Researcher: The target, a HIT domain-containing protein, is: MASNGEPQQDCLFCKIVAGEVPATLVRETDTTVAFRDINPQAPTHVLVIPKAHYPDAASLAAAAPEVAADVLREAGEVAALEKITPADGEGPGVGYRVVFNTGAGAGQTVFHAHAHVLGGRGLEWPPG

The starting nanobody is: QVQLVESGGGLVQAGGSLRLSCAASGSISRILLMGWYRQAPGKQRELVAAIIMGDVKVYADSVKGRFTISRDNAKNTVYLQMNSLKPGDTAVYYCNLLDSKYSRDYDYWGQGTQVTVSS

In silico complex, binder last:
Amino acid sequence: MASNGEPQQDCLFCKIVAGEVPATLVRETDTTVAFRDINPQAPTHVLVIPKAHYPDAASLAAAAPEVAADVLREAGEVAALEKITPADGEGPGVGYRVVFNTGAGAGQTVFHAHAHVLGGRGLEWPPG
Amino acid sequence: QVQLVESGGGLVQAGGSLRLSCAASGSISRILLMGWYRQAPGKQRELVAAIIMGDVKVYADSVKGRFTISRDNAKNTVYLQMNSLKPGDTAVYYCNLLDSKYSRDYDYWGQGTQVTVSS
Repeated sequence: MASNGEPQQDCLFCKIVAGEVPATLVRETDTTVAFRDINPQAPTHVLVIPKAHYPDAASLAAAAPEVAADVLREAGEVAALEKITPADGEGPGVGYRVVFNTGAGAGQTVFHAHAHVLGGRGLEWPPG
Repeated sequence: QVQLVESGGGLVQAGGSLRLSCAASGSISRILLMGWYRQAPGKQRELVAAIIMGDVKVYADSVKGRFTISRDNAKNTVYLQMNSLKPGDTAVYYCNLLDSKYSRDYDYWGQGTQVTVSS
């Protein structure tokens, strides 16, 4: 069944959006929430999610392209807040990566579209 | 396909302690959250404590410092140690498990165990 953006009771991130499960909020807009990853993999590791439930980035972009753009814009706002943009300096502590994992084979474990904003250290290839 | 069995509820005087247990069995893939909600008469069900992503413990503000959640990974069991109980803690306590099964998440609930705290 195609998602229509409605909250899902069995979705951890929908529970966070609703305030049922606590999270460390970083930013919030009408369409998005940004909060710290509970198991950070970098000095900055923030998740930016749509408030509406879509299972992955491609589904989000197809169904609600304006909200997909909001997620990307807010990833940049998080990077600015965290002072990890290219304008904040040079070297391995600035610059950031925005990652959407899609599918269990790519490490997705919560099936609600979310962007990982990673930074604050050198980021390498291969990416995983 | 997942069953949750709670135990350890009962009647206790204010200031006392109880320990709740929830054992999970069945087809579990990857636990995103396992923990406890409670519902008092006339109130909405609220999260009390949970272990998220295997190791990170979260608590409702109303129970911080009094309740401790722990996990026995060998038995897929979580425990809620409830100390310094207050009459306001009186509720049915439900075990909850959120499991990530390859293509979507699944939400499971126990049948609930009553905790009653007398003055």

Where do they meet?

Modeller: Mostly on target loops around Asp10, Glu20 to Pro22, Ile38, and Thr109 to Phe111, plus helical Leu12. Numbering is sequential along each chain, not an antibody scheme. All structures and binding changes here are computed, not measured.

Researcher: In the binder's CDR3, Leu98 packs on target Asp10 and Leu12, and Tyr102 on target Ala104. Do Leu98 to Val and Tyr102 to His tighten binding?

Modeller: No, predicted binding is far weaker. Both replacements only graze the target, and binder Asp105 loses its hydrogen bond to the target's Phe111 backbone. The smaller side chains may fall short.

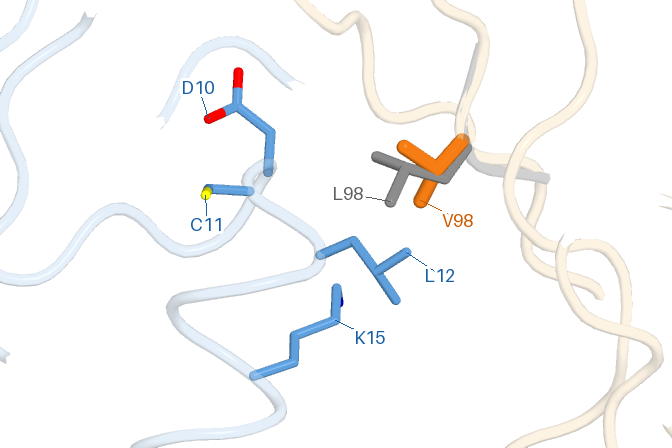
Leu98 to Val near target Asp10, Leu12 and Lys15, with the old side chain gray, the new orange and target residues blue. Here and below, any dashes link polar atoms that lie close in one sampled model; the text counts only contacts that most of the models share.

Researcher: Binder Ser100 hydrogen-bonds to the target's Thr109 backbone, Arg104 forms a salt bridge with target Asp10, and Tyr106 brushes Asp10. Do Ser100 to Leu, Arg104 to Val and Tyr106 to Glu improve affinity?

Modeller: No, predicted affinity drops sharply, and no reliable pose emerges. Losing both the hydroxyl and the positive charge could explain it.

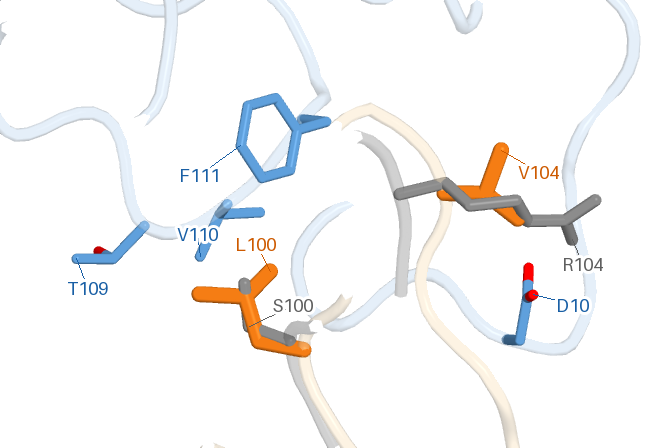
Ser100 to Leu and Arg104 to Val near target Asp10, Thr109 and Phe111.

Researcher: Binder Leu33, in CDR1, grazes target Leu12 and Val21. How does Leu33 to Val fare, with Ser100 to Arg and Tyr102 to Glu at the Thr109 and Ala104 contacts?

Modeller: Probably far less well. The binder cannot be placed confidently. New charges may suit this uncharged target patch poorly.

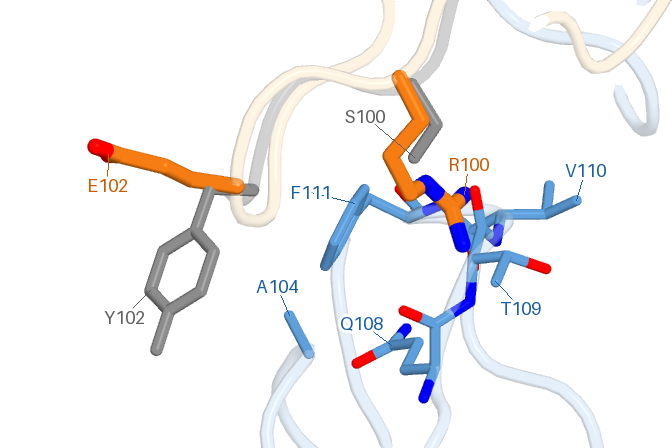
Ser100 to Arg and Tyr102 to Glu, overlaid on the earlier pose, near target Ala104 and Thr109.

Researcher: Binder Val58, in CDR2, rests on target Pro22, Ser103 brushes target Phe111, and Asp107 lies against Asp10. Is binding tighter with Val58 to Phe, Ser103 to Ile and Asp107 to Lys?

Modeller: No, it is predicted to be much weaker, with the pose uncertain. Lysine looks complementary to Asp10, but added bulk at any of these positions might outweigh that.

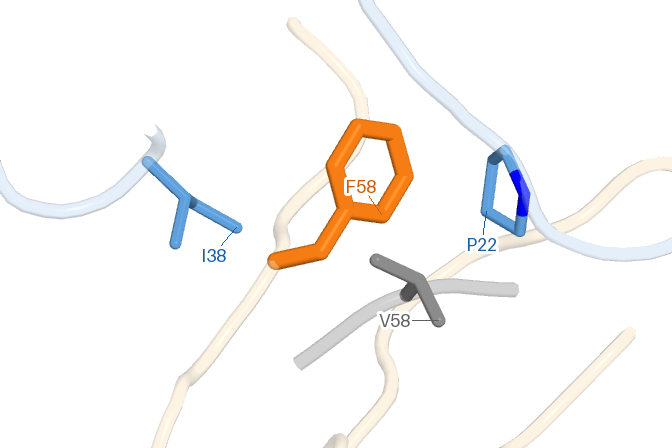
Val58 to Phe near target Pro22 and Ile38.

Researcher: Binder Arg30, like Ser100, touches target Thr109. Does affinity rise with Arg30 to Leu, Ser100 to Tyr and, beside Asp10, Asp107 to Asn?

Modeller: No, modelled affinity falls steeply, without a dependable pose. Tyrosine may be too long to reproduce serine's backbone bond.

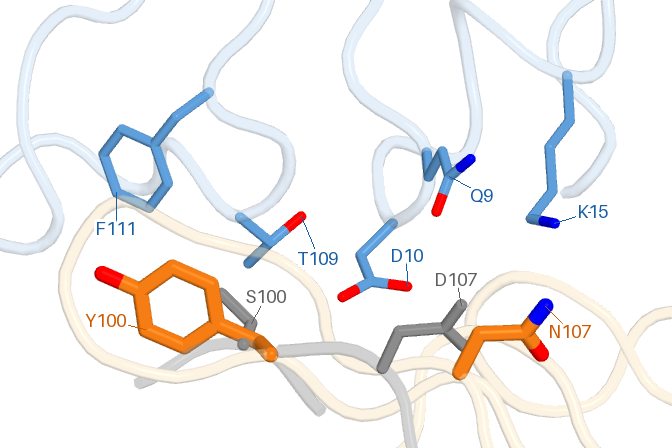
Ser100 to Tyr and Asp107 to Asn near target Asp10 and Thr109.

Researcher: Binder Ile52 packs on target Ile38. How well does it bind after Ile52 to Phe, with Asp107 to Glu beside Asp10?

Modeller: Probably less well. Phe52 also reaches target Leu12 and Val21, Glu107 pairs with target Lys15, and binder Met53 gains a backbone bond to target Asn39. However, Glu107 puts its negative charge near Asp10, and framework Tyr37 loses its hydrogen bond to target Glu20. Those costs may dominate.

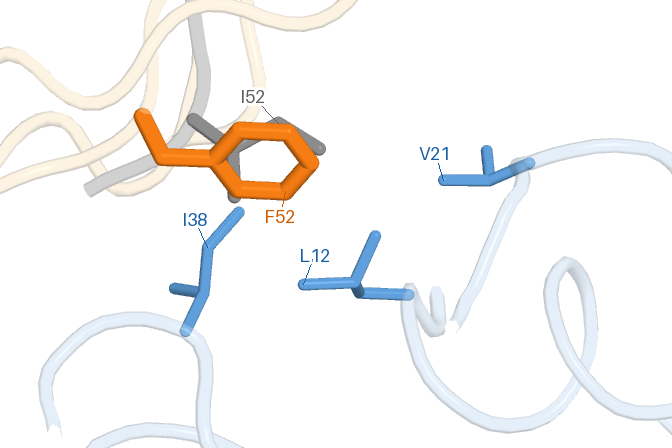
Ile52 to Phe near target Leu12, Val21 and Ile38.

Researcher: Binder Met53 touches target Ile38, and Asp105 bonds to the Phe111 backbone. Do Met53 to Ile and Asp105 to Asn tighten binding?

Modeller: Yes, predicted binding is tighter, and this becomes the parent sequence. Ile53 makes a backbone hydrogen bond to target Asn39, Asn105 bonds to the backbones of Thr109 and Phe111, and binder Asp107 reaches target Gln9. An amide donates as well as accepts hydrogen bonds, which may suit this loop, though either substitution could be responsible.

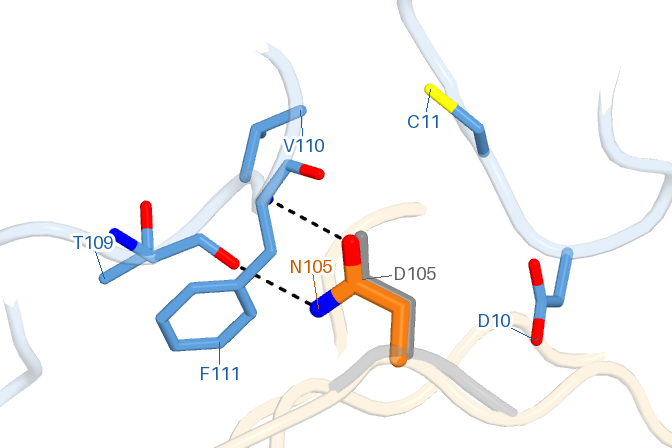
Asp105 to Asn near target Thr109, Val110 and Phe111.

Researcher: Binder Leu98 still covers Asp10 and Leu12, Ser100 holds Thr109, and Ser103 skims Phe111. Do Leu98 to Asp, Ser100 to Ala and Ser103 to Tyr improve affinity?

Modeller: No, computed affinity plunges, and the placement is unreliable. Aspartate may repel Asp10, and alanine lacks serine's hydroxyl.

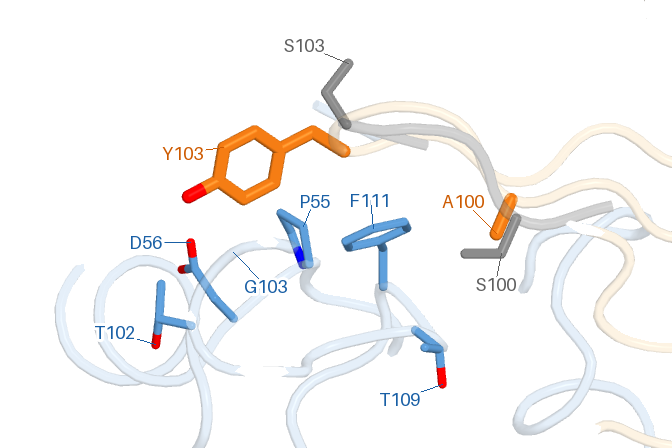
Ser103 to Tyr and Ser100 to Ala near target Gly103, Thr109 and Phe111.

Researcher: Binder Asp107 now hydrogen-bonds to Gln9, and Tyr102 meets target Ala104. How is binding after Tyr102 to Trp and Asp107 to Ile?

Modeller: Probably much worse. Trp102 finds no stable partner, and Ile107 touches Gln9 and Asp10 without hydrogen bonding. Despite new packing elsewhere, binder Ser100 stops packing on Thr109 and Asn105 loses its bond there, suggesting that CDR3 shifts.

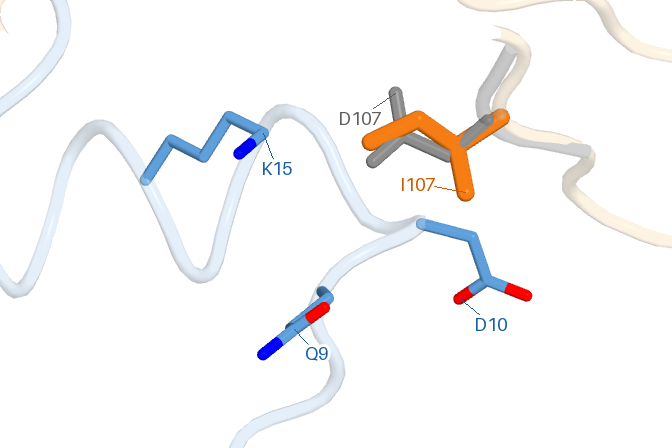
Asp107 to Ile near target Gln9, Asp10 and Lys15.

Researcher: Do Leu33 to Val, at the edge of Leu12 and Val21, and Ser100 to Thr, against Thr109, bind more tightly?

Modeller: No, binding is expected to be far weaker, with no trustworthy pose. Threonine keeps a hydroxyl, so perhaps its methyl crowds the site, or Leu33 supports the binder's own structure.

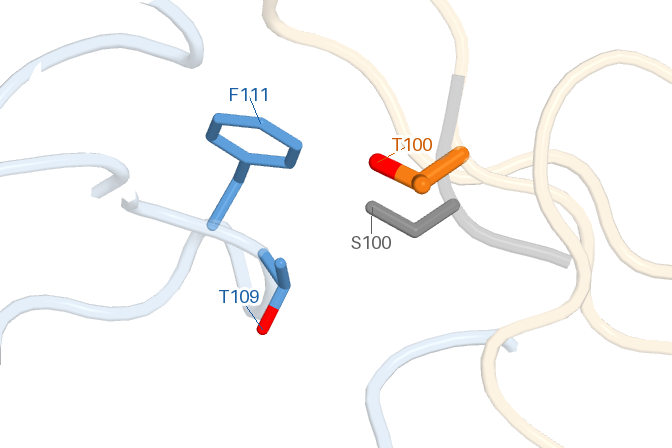
Ser100 to Thr near target Thr109 and Phe111.

Researcher: Binder Arg30 leans on Thr109, Val56 on Ile38, and Ser103 lightly on Phe111. Do Arg30 to Ile, Val56 to Thr and Ser103 to Asn improve affinity?

Modeller: Yes, predicted affinity improves, and all three enter the parent sequence. Asn103 bonds to the target's Ala104 backbone and packs on Phe111, Thr56 keeps Ile38, and Ile30 only skims Thr109. Binder Ile53 gains Leu12, while Asp107 stops packing on Gln9. The new backbone bond may help, but this round cannot isolate it.

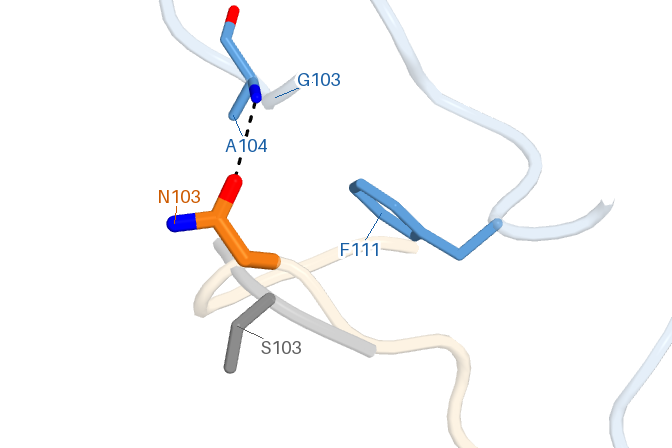
Ser103 to Asn near target Gly103, Ala104 and Phe111.

Researcher: Binder Leu32 packs on target Thr109 and Val110. How does Leu32 to Tyr fare with Ile30 to Leu, near Thr109, and Asp107 to Lys, at Gln9 and Asp10?

Modeller: Probably far worse, with no convincing pose. The ring may not fit, and lysine may disrupt the Gln9 bond.

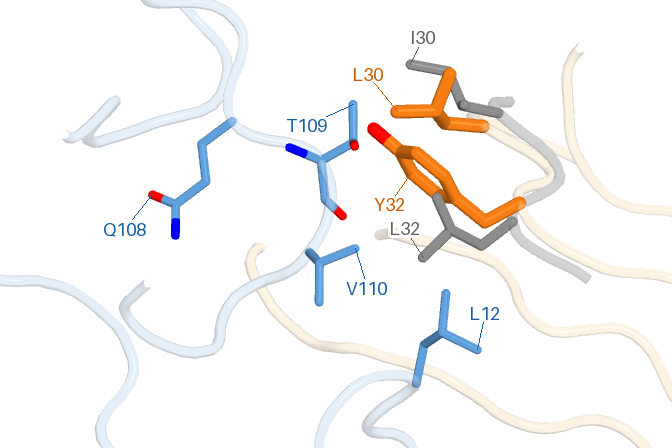
Leu32 to Tyr and Ile30 to Leu, overlaid on the earlier pose, near target Thr109 and Val110.

Researcher: Binder Asp55 and Asp99 have no lasting target contacts. Do Asp55 to Gly and Asp99 to Tyr tighten binding?

Modeller: No, predicted binding is weaker. Neither replacement engages the target. Binder Ser100 and Asn105 shift contacts from Thr109 toward Phe111, and Ile53 leaves Leu12, suggesting an indirect effect on loop shape.

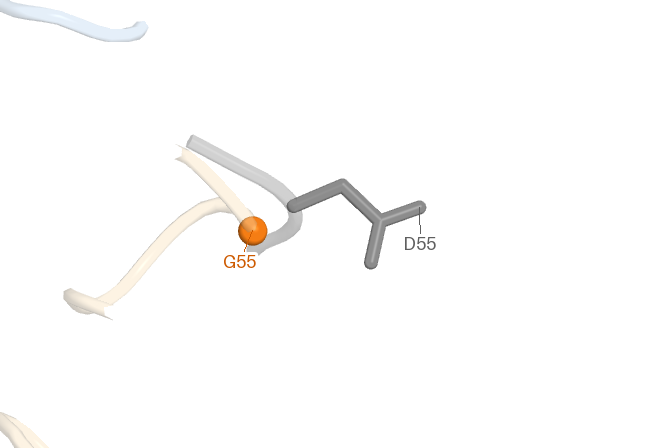
Asp55 to Gly, with no target residue close enough to draw.

Researcher: Does affinity improve with Leu32 to Arg, on Thr109 and Val110, and Leu33 to Ile, near Leu12 and Val21?

Modeller: No, modelled affinity drops greatly, and the pose is unresolved. A long charged side chain may sit badly against Val110, though isoleucine could contribute.

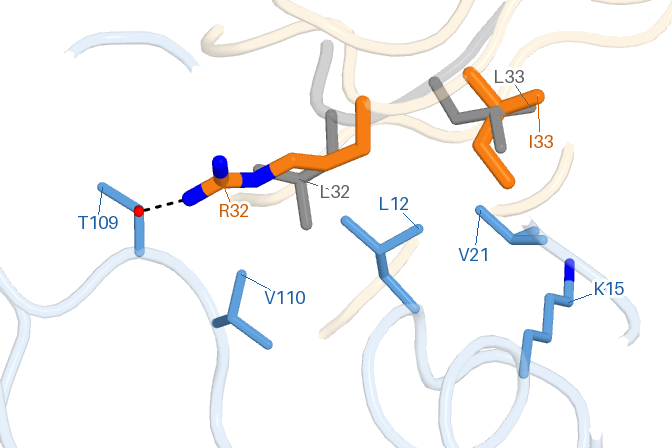
Leu32 to Arg and Leu33 to Ile near target Leu12, Val21, Thr109 and Val110.

Researcher: Binder Ile30 skims Thr109, Lys57 has no steady partner, and Asn103 holds target Ala104 and Phe111. How is binding after Ile30 to Asn, Lys57 to Pro and Asn103 to Asp?

Modeller: Probably about as good as before, so the parent sequence stays. Asn30 and Pro57 remain peripheral, and Asp103 merely brushes Phe111. The Ala104 bond therefore seems dispensable, unless another substitution compensates.

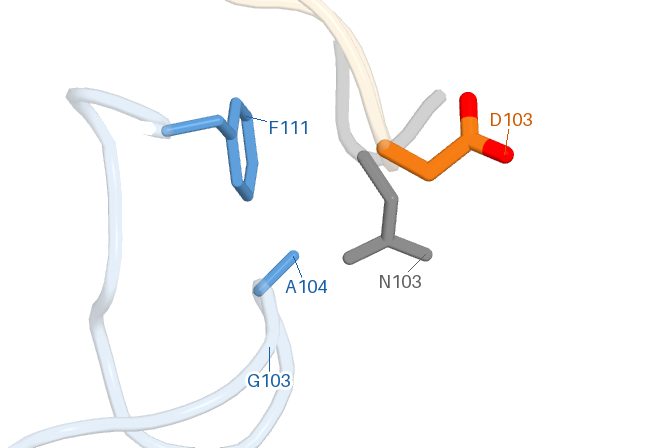
Asn103 to Asp near target Gly103, Ala104 and Phe111.

Researcher: Binder Leu98 covers Asp10 and Leu12, while Arg104, now only lightly, and Tyr106 touch Asp10. Do Leu98 to Gln, Arg104 to Glu and Tyr106 to Leu tighten binding?

Modeller: No, predicted binding is far weaker. Gln98 bonds to the Asp10 backbone and touches Lys15 but abandons Leu12, as does binder Ile53. Glu104 and Leu106 contribute little contact, and Ser100 and Asn105 loosen on Thr109. Polar contact seems a poor substitute for covering Leu12.

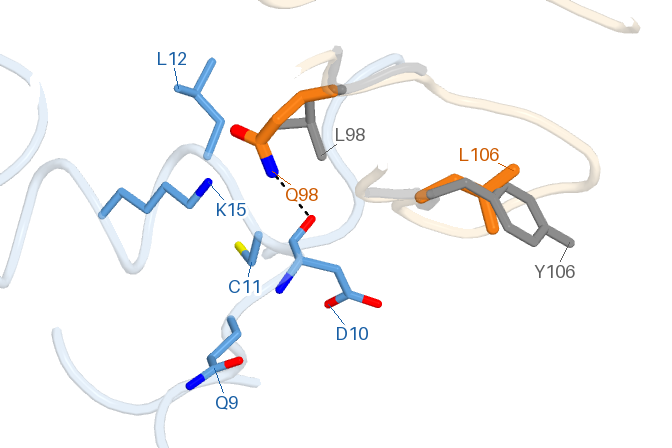
Leu98 to Gln and Tyr106 to Leu near target Asp10, Leu12 and Lys15.

Researcher: Does affinity improve with Leu33 to Ile, near Leu12 and Val21, and Asn103 to Tyr, at target Ala104 and Phe111?

Modeller: No, predicted affinity falls sharply. Tyr103 only grazes Phe111, and binder Ile33 and Ile53 lose Leu12, although Asp107 gains a salt bridge to Lys15. Since Asp103 is tolerated, tyrosine's bulk or the Leu33 change seems likelier to matter than the missing bond.

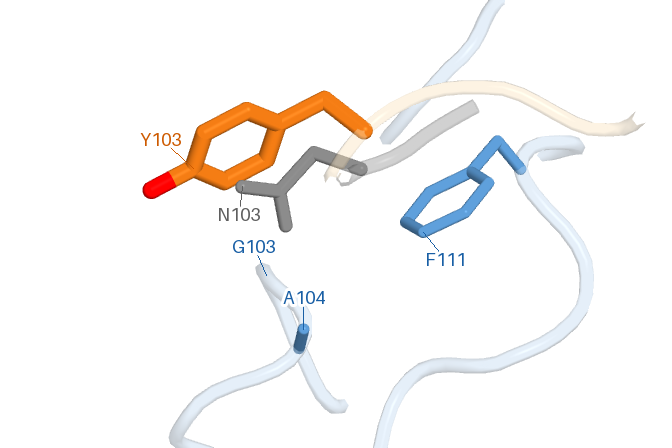
Asn103 to Tyr near target Gly103, Ala104 and Phe111.

Researcher: Which design is best overall?

Modeller: The one carrying Arg30 to Ile, Met53 to Ile, Val56 to Thr, Ser103 to Asn and Asp105 to Asn. It has a confident modelled interface and is predicted to bind better than the start: QVQLVESGGGLVQAGGSLRLSCAASGSISIILLMGWYRQAPGKQRELVAAIIIGDTKVYADSVKGRFTISRDNAKNTVYLQMNSLKPGDTAVYYCNLLDSKYNRNYDYWGQGTQVTVSS

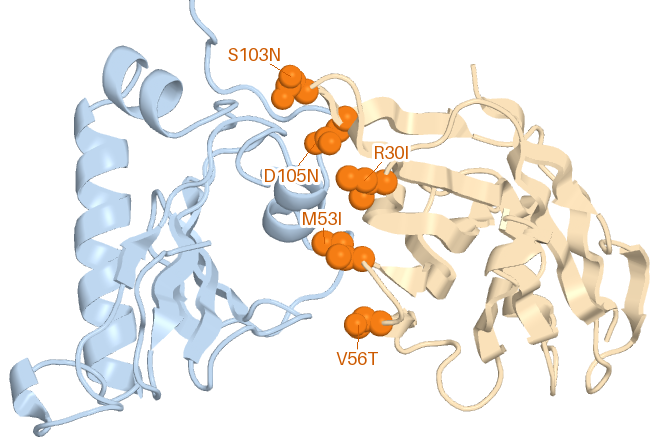
The final complex, with the target pale blue, the binder pale orange and changed side chains as orange spheres.

Researcher: What does this target want from a binder?

Modeller: The predictions favor compact polar side chains along the target's loop backbone: binder Ser100 at Thr109, Asn105 at Thr109 and Phe111, and Asn103 or similar near Ala104. They favor aliphatic packing from binder Leu98 and Ile53 on Leu12, Leu32 on Val110, Leu47 on Val21, Val58 on Pro22, and Ile52, alongside Thr56, on Ile38. Binder Tyr37 and Asp107 add hydrogen bonds to target Glu20 and Gln9.

They disfavor bulk at binder position 103 and replacing Leu32, Leu33, Leu98, Ser100, Tyr102 or Asp107, even conservatively. Those substitutions always come in combinations, so blame for any single one remains an inference.